# Nanobody mutations against a Microcystis IS607 family transposase

The nanobody covered a largely hydrophobic surface of this Microcystis IS607 family transposase, made of loops and adjoining helices and rich in aromatic side chains. All structures and outcomes described here came from prediction rather than experiment.

Target sequence: MNARYKPGEFAKKINRSIGTLRIWDKNGKLPAHRLPSGHRYYTEEDYYKALSLEQPQIQKKTVIYARVSSAKQKQDLIRQIEALERFCLARGYIIDEVIEEIGGGLNYTRPQFLRLMAMIENQQIGILVIAFKDRLCRFGFEYFEHFLKSHEGKLIVANTQT

Starting nanobody: EVQLVESGGGLVQPGGSLRLSCAASGSSSGFFIYAWYRQAPGKGRELVAGIDNGGNTSYADSVKGRFTISRDNAKNTLYLQMNSLRPEDTAVYYCAFLDFIPGGPRIDFYWGQGTLVTVSS

A model of the two together, with the target as the first chain:
Amino acid sequence: MNARYKPGEFAKKINRSIGTLRIWDKNGKLPAHRLPSGHRYYTEEDYYKALSLEQPQIQKKTVIYARVSSAKQKQDLIRQIEALERFCLARGYIIDEVIEEIGGGLNYTRPQFLRLMAMIENQQIGILVIAFKDRLCRFGFEYFEHFLKSHEGKLIVANTQT
Amino acid sequence: EVQLVESGGGLVQPGGSLRLSCAASGSSSGFFIYAWYRQAPGKGRELVAGIDNGGNTSYADSVKGRFTISRDNAKNTLYLQMNSLRPEDTAVYYCAFLDFIPGGPRIDFYWGQGTLVTVSS
């Protein structure tokens, strides 16, 4: 009657990864039981405890990033942001933050771009919206798109060019 | 590790031309960019031009139409052809290699030692 689940079985039961169980064991949120052999197992009581741990804890942001290359293009930056806000409204995206920057698309050390990369690394971005690919960077767009995707974000380019 | 050695700097009159060279050694298996940066006295380092591993180029607005970046893959050498030079182009010019590290948001920058360009009457 008291079922014992292997880590893989228990991960499936709670719809989580084995990696999540390892983290919870390490940080004490859901310690694994151990057999005399040292093998880990979980119980039905652990299942109900794990349900409490699945409460939503973090909402990822929807972020607009807008960029122009020089201060002479400031009106173009304003128009870029307004167009992106309309794009988001039309699709039901609630914008949490607008990040704007004046800087070259080959300047990978520009401050707001670096801040954006840090936010992505910390999994704070669920949706990133930009006007064109070259608004993010001049070269290496696919590198940063992959980086966002690997940190559970989605990149939306409002103006697709074919 | 990538090593970069610039050459070709010097004194030139306004309206003149100069060609900078950057001999590169080492390799990268991923996406990368070669670039020229410059730093005028008392100012920050600014991008001048870039070329990626596919040959695509980009230029700062201040140099468009006057400067041309190119690569010679056989010699592993980066060039900057500078035409219609102006006094405001006076700076130390740096060759740079930007190595885009797989799996992270990390770009490793490699710098040459710089070559001085002086545009003066």

Residues are numbered sequentially along each chain, not by an antibody scheme. Every mutation was in the nanobody, and each candidate was built on and compared with the baseline, the best design up to that point.

## Phe100 to Leu

Changing Phe100 to Leu in CDR3 made predicted binding much weaker. The phenylalanine had rested against the target's Tyr108, Tyr143 and Phe144, whereas the candidate could not be placed reliably. Leucine probably lacked the broad, flat face that suited this aromatic cluster.

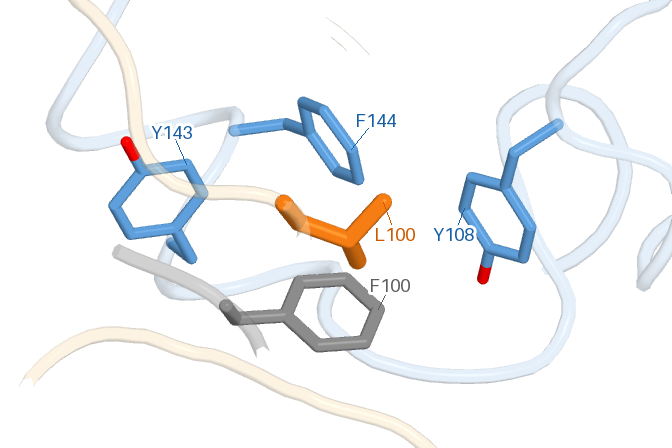
Phe100 to Leu beside target Tyr108, Tyr143 and Phe144, with the old side chain gray, the new one orange and target residues blue. Dashes in these pictures mark polar contacts in a single prediction; the text follows the consensus of the predictions, so the two can differ.

## Leu98 to Ile and Ile101 to Lys

With two CDR3 mutations, Leu98 to Ile and Ile101 to Lys, computed binding fell sharply. Leu98 had lain against target Tyr108, and the backbone of Ile101 had hydrogen-bonded to target Tyr143. No dependable complex emerged, and the effects of altered branching and added charge could not be separated.

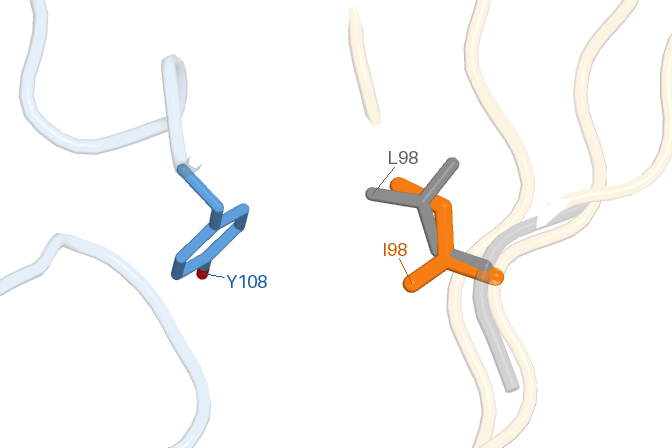
Leu98 to Ile near target Tyr108, with the candidate overlaid on the baseline's pose.

## Asp52 to Glu and Ser58 to Glu

Together, Asp52 to Glu and Ser58 to Glu in CDR2 were expected to enhance affinity. Asp52 had only grazed target Phe139, while the longer Glu52 settled against it. Glu58 replaced serine's hydrogen bond to target Arg138 with a salt bridge, kept its contacts with Arg138 and Phe139, and also reached target Leu106. Extra reach may have helped at either position. The pair entered the baseline.

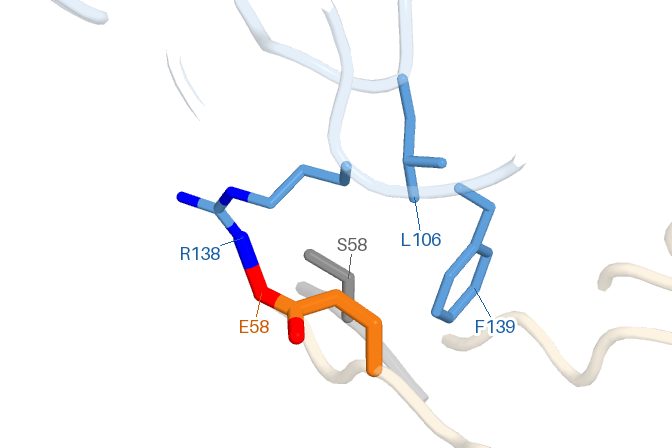
Ser58 to Glu with target Leu106, Arg138 and Phe139.

## Ile107 to Met

Ile107 to Met, in CDR3, was predicted to reduce affinity greatly. Isoleucine had leaned on target Tyr108, and the candidate had no convincing binding position. Flexible methionine may have supported the ring less well than a compact, branched side chain.

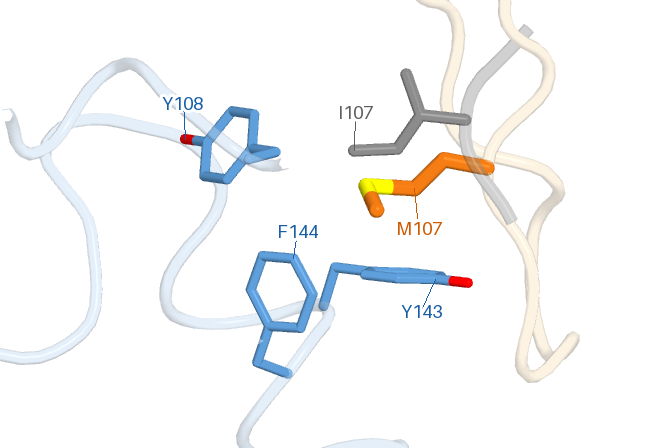
Ile107 to Met with target Tyr108, Tyr143 and Phe144.

## Glu58 to Tyr and Gly103 to Thr

Predicted binding was far weaker after Glu58 to Tyr in CDR2 and Gly103 to Thr in CDR3. Glu58 had formed the salt bridge with target Arg138, and the Gly103 backbone had hydrogen-bonded to target Arg22. The candidate's placement was uncertain. A bulky ring or a stiffer loop could each have been responsible.

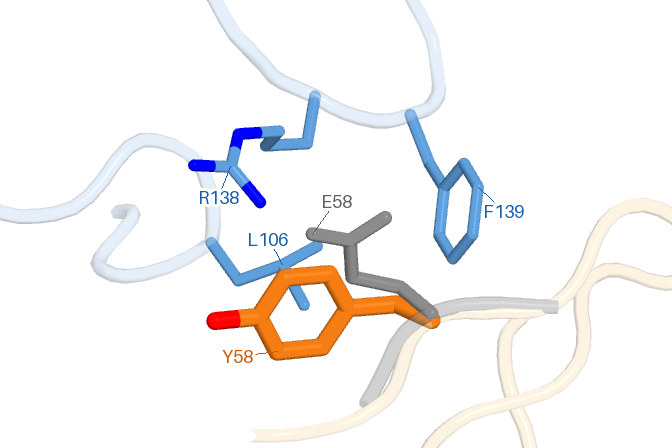
Glu58 to Tyr near target Leu106, Arg138 and Phe139, with the candidate superposed on the baseline's pose.

## Phe31 to Ile and Glu52 to Met

Combining Phe31 to Ile in CDR1 with Glu52 to Met in CDR2 sent computed binding steeply down. Both original residues had contacted target Phe139, and Phe31 had also covered target Gly140. No reliable arrangement was found. Reshaping two neighbors of Phe139 may have spoiled the fit, although both replacements were hydrophobic.

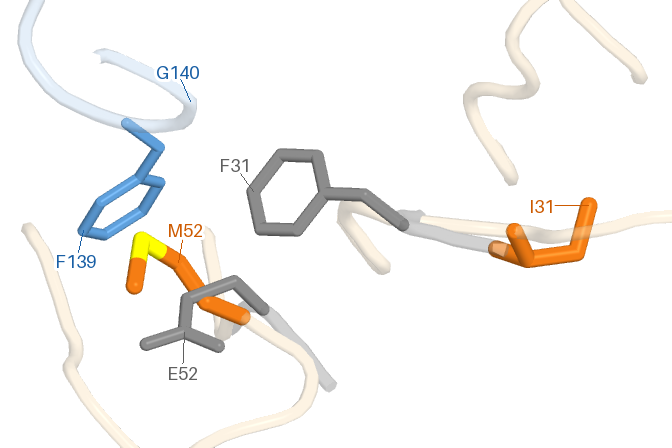
Glu52 to Met and Phe31 to Ile near target Phe139 and Gly140, with the candidate overlaid on the baseline's pose.

## Thr57 to Val and Pro102 to Val

A large loss of affinity was expected from Thr57 to Val in CDR2 with Pro102 to Val in CDR3. Thr57 had merely brushed target Phe139, as Pro102 had target Tyr143. Such light contacts did not explain why the candidate lacked a credible complex, though loop shape may have changed.

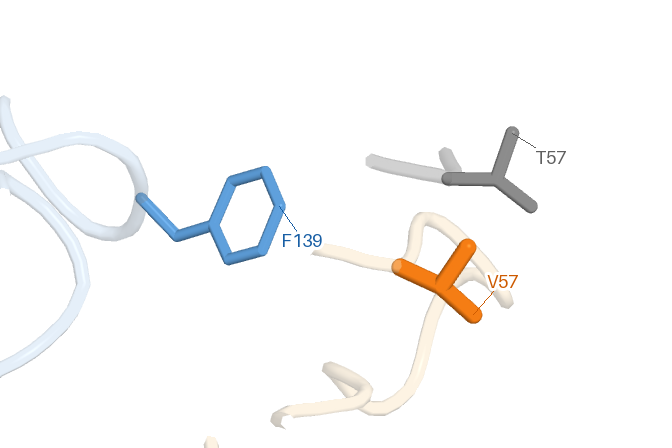
Thr57 to Val beside target Phe139.

## Gly50 to Asp

For Gly50 to Asp in CDR2, predicted binding was much weaker. Glycine had been just within reach of target Phe139, and the candidate could not be positioned with confidence. A carboxylate was probably costly to bury beside that nonpolar ring.

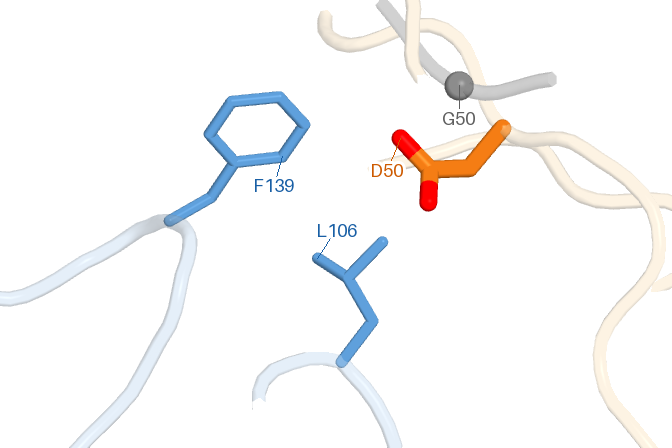
Gly50 to Asp with target Leu106 and Phe139.

## Gly50 to Ala

For Gly50 to Ala, predicted binding was much stronger. Alanine kept the faint contact with target Phe139 and added another with target Leu106. These were small changes for so large a gain, but a methyl group may have filled a gap or steadied the backbone without aspartate's charge. Ala50 was carried forward.

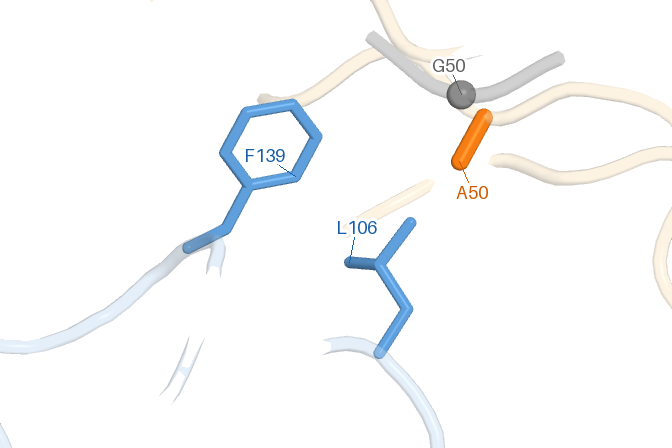
Gly50 to Ala with target Leu106 and Phe139.

## Phe109 to Tyr

Computed binding went up with Phe109 to Tyr in CDR3. Phenylalanine had sat against target Thr109, while tyrosine only skimmed that residue and target Tyr108. The contacts did not account for the gain, though a hydroxyl may have suited the edge of the interface. Tyr109 joined the baseline.

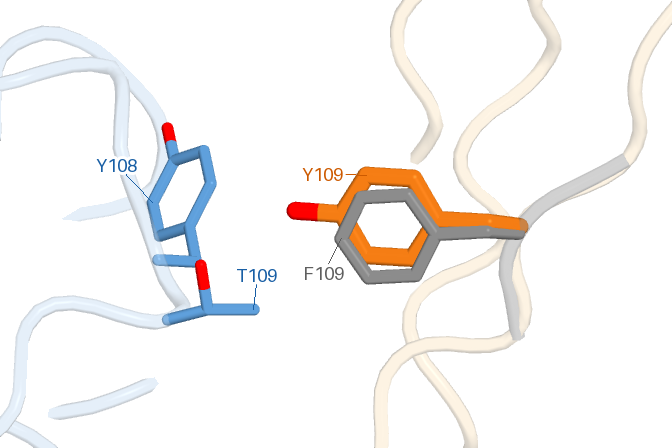
Phe109 to Tyr with target Tyr108 and Thr109.

## Phe100 to Leu on the updated baseline

Applied to the updated baseline, Phe100 to Leu again lowered computed binding greatly. This time a complex could be examined: leucine still met target Tyr143 but no longer nestled against target Tyr108 or Phe144. The smaller side chain apparently could not span the cluster.

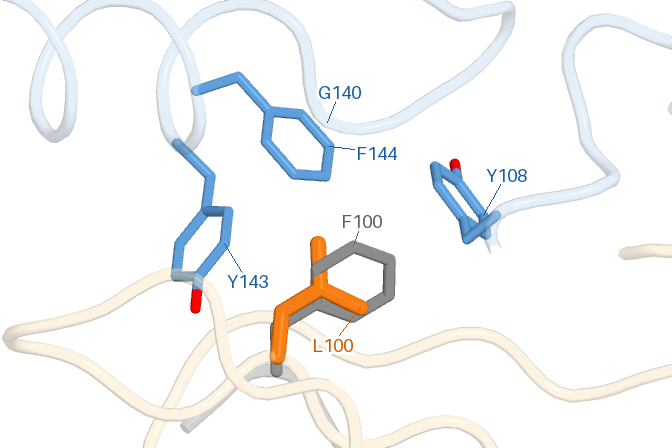
Phe100 to Leu with target Tyr108, Gly140, Tyr143 and Phe144.

## Gly104 to Ser

Gly104 to Ser in CDR3 was expected to reduce affinity severely. Serine preserved glycine's backbone hydrogen bond to target Tyr143, but the one from nanobody Arg106 to that tyrosine disappeared. Glycine may have permitted a turn that aligned both bonds.

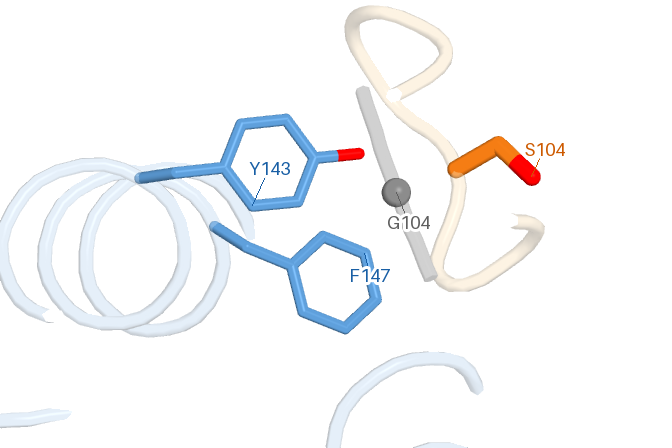
Gly104 to Ser near target Tyr143 and Phe147, with the baseline nanobody overlaid on the candidate's pose.

## Phe100 to Ile

Phe100 to Ile left predicted binding far weaker. The baseline's ring had bridged target Tyr108, Tyr143 and Phe144, while this candidate yielded no trustworthy complex. As with leucine, hydrophobicity alone seemed insufficient without the ring's size and shape.

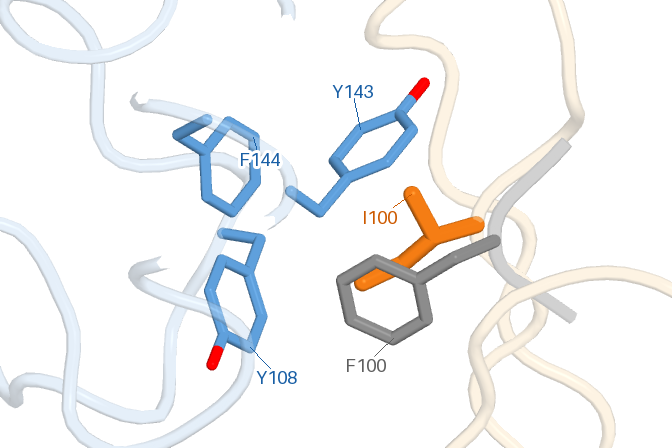
Phe100 to Ile with target Tyr108, Tyr143 and Phe144.

## Glu58 to Ala and Ile101 to Leu

Computed binding was essentially unchanged by Glu58 to Ala in CDR2 with Ile101 to Leu in CDR3. Ala58 still touched target Arg138 and Phe139 but lost the salt bridge and the contact with target Leu106. Leu101 retained the backbone hydrogen bond to target Tyr143. A new bond from the nanobody's Thr57 backbone to Arg138 may have compensated, so the salt bridge appeared dispensable here. The baseline was kept.

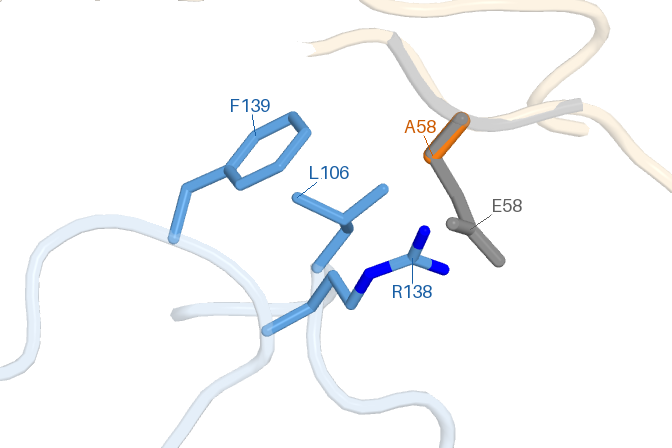
Glu58 to Ala with target Leu106, Arg138 and Phe139.

## Glu52 to Tyr and Pro105 to Thr

Pairing Glu52 to Tyr in CDR2 with Pro105 to Thr in CDR3 drove computed binding far down. Glu52 had contacted target Phe139, and Pro105 had fitted against Met117 and Phe147 on the target's helices. The candidate's binding position was unresolved. Crowding by tyrosine and loss of proline's rigid, nonpolar ring were both plausible causes.

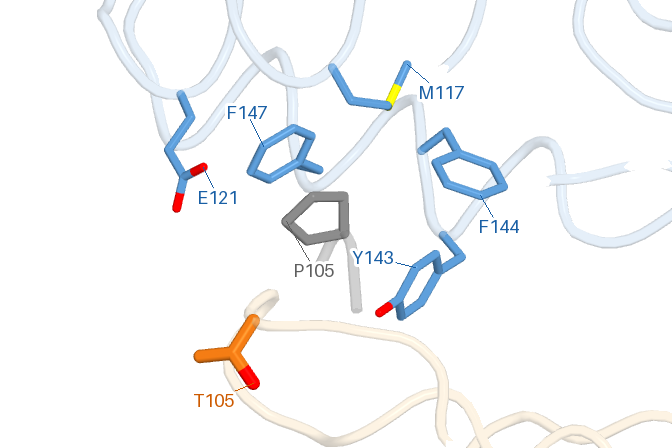
Pro105 to Thr near target Met117, Glu121, Tyr143, Phe144 and Phe147, with the candidate superposed on the baseline's pose.

## The resulting design

The best design carried Gly50 to Ala, Asp52 to Glu, Ser58 to Glu and Phe109 to Tyr. Its predicted binding was much stronger than the starting nanobody's, and its interface was modelled with confidence.

Final nanobody: EVQLVESGGGLVQPGGSLRLSCAASGSSSGFFIYAWYRQAPGKGRELVAAIENGGNTEYADSVKGRFTISRDNAKNTLYLQMNSLRPEDTAVYYCAFLDFIPGGPRIDYYWGQGTLVTVSS

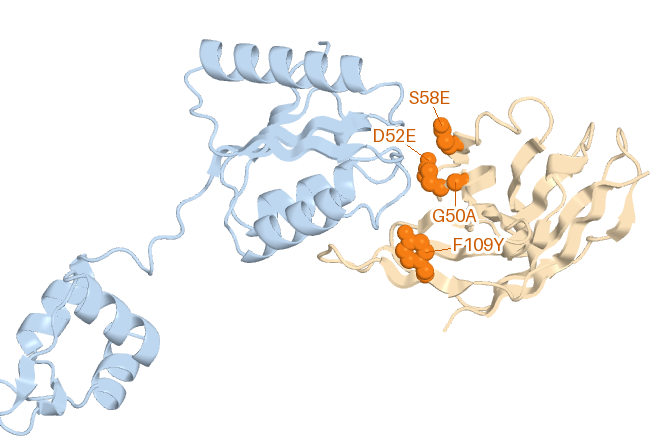
The whole final complex, with the target pale blue, the nanobody pale orange and side chains that differ from the start as orange spheres.

## What the predictions favored

The predictions favored a closely fitted CDR3 over the target's Tyr108, Tyr143 and Phe144, with Phe at nanobody position 100, branched Ile at 107 and Gly at 104. The backbones of nanobody residues 101, 104 and 106 hydrogen-bonded to Tyr143, and Tyr was preferred to Phe at nanobody position 109.

Around target Leu106, Arg138 and Phe139, they favored small, nonpolar Ala at nanobody position 50 and the Glu52 and Glu58 pair, though the salt bridge did not appear essential. The nanobody's Phe31, Ile33, Leu47, Leu98 and Pro105 supplied further hydrophobic contacts, but none was tested alone.

The mutations to avoid, by these predictions, were Leu or Ile at 100, Met at 107, Ser at 104 and negatively charged Asp at 50.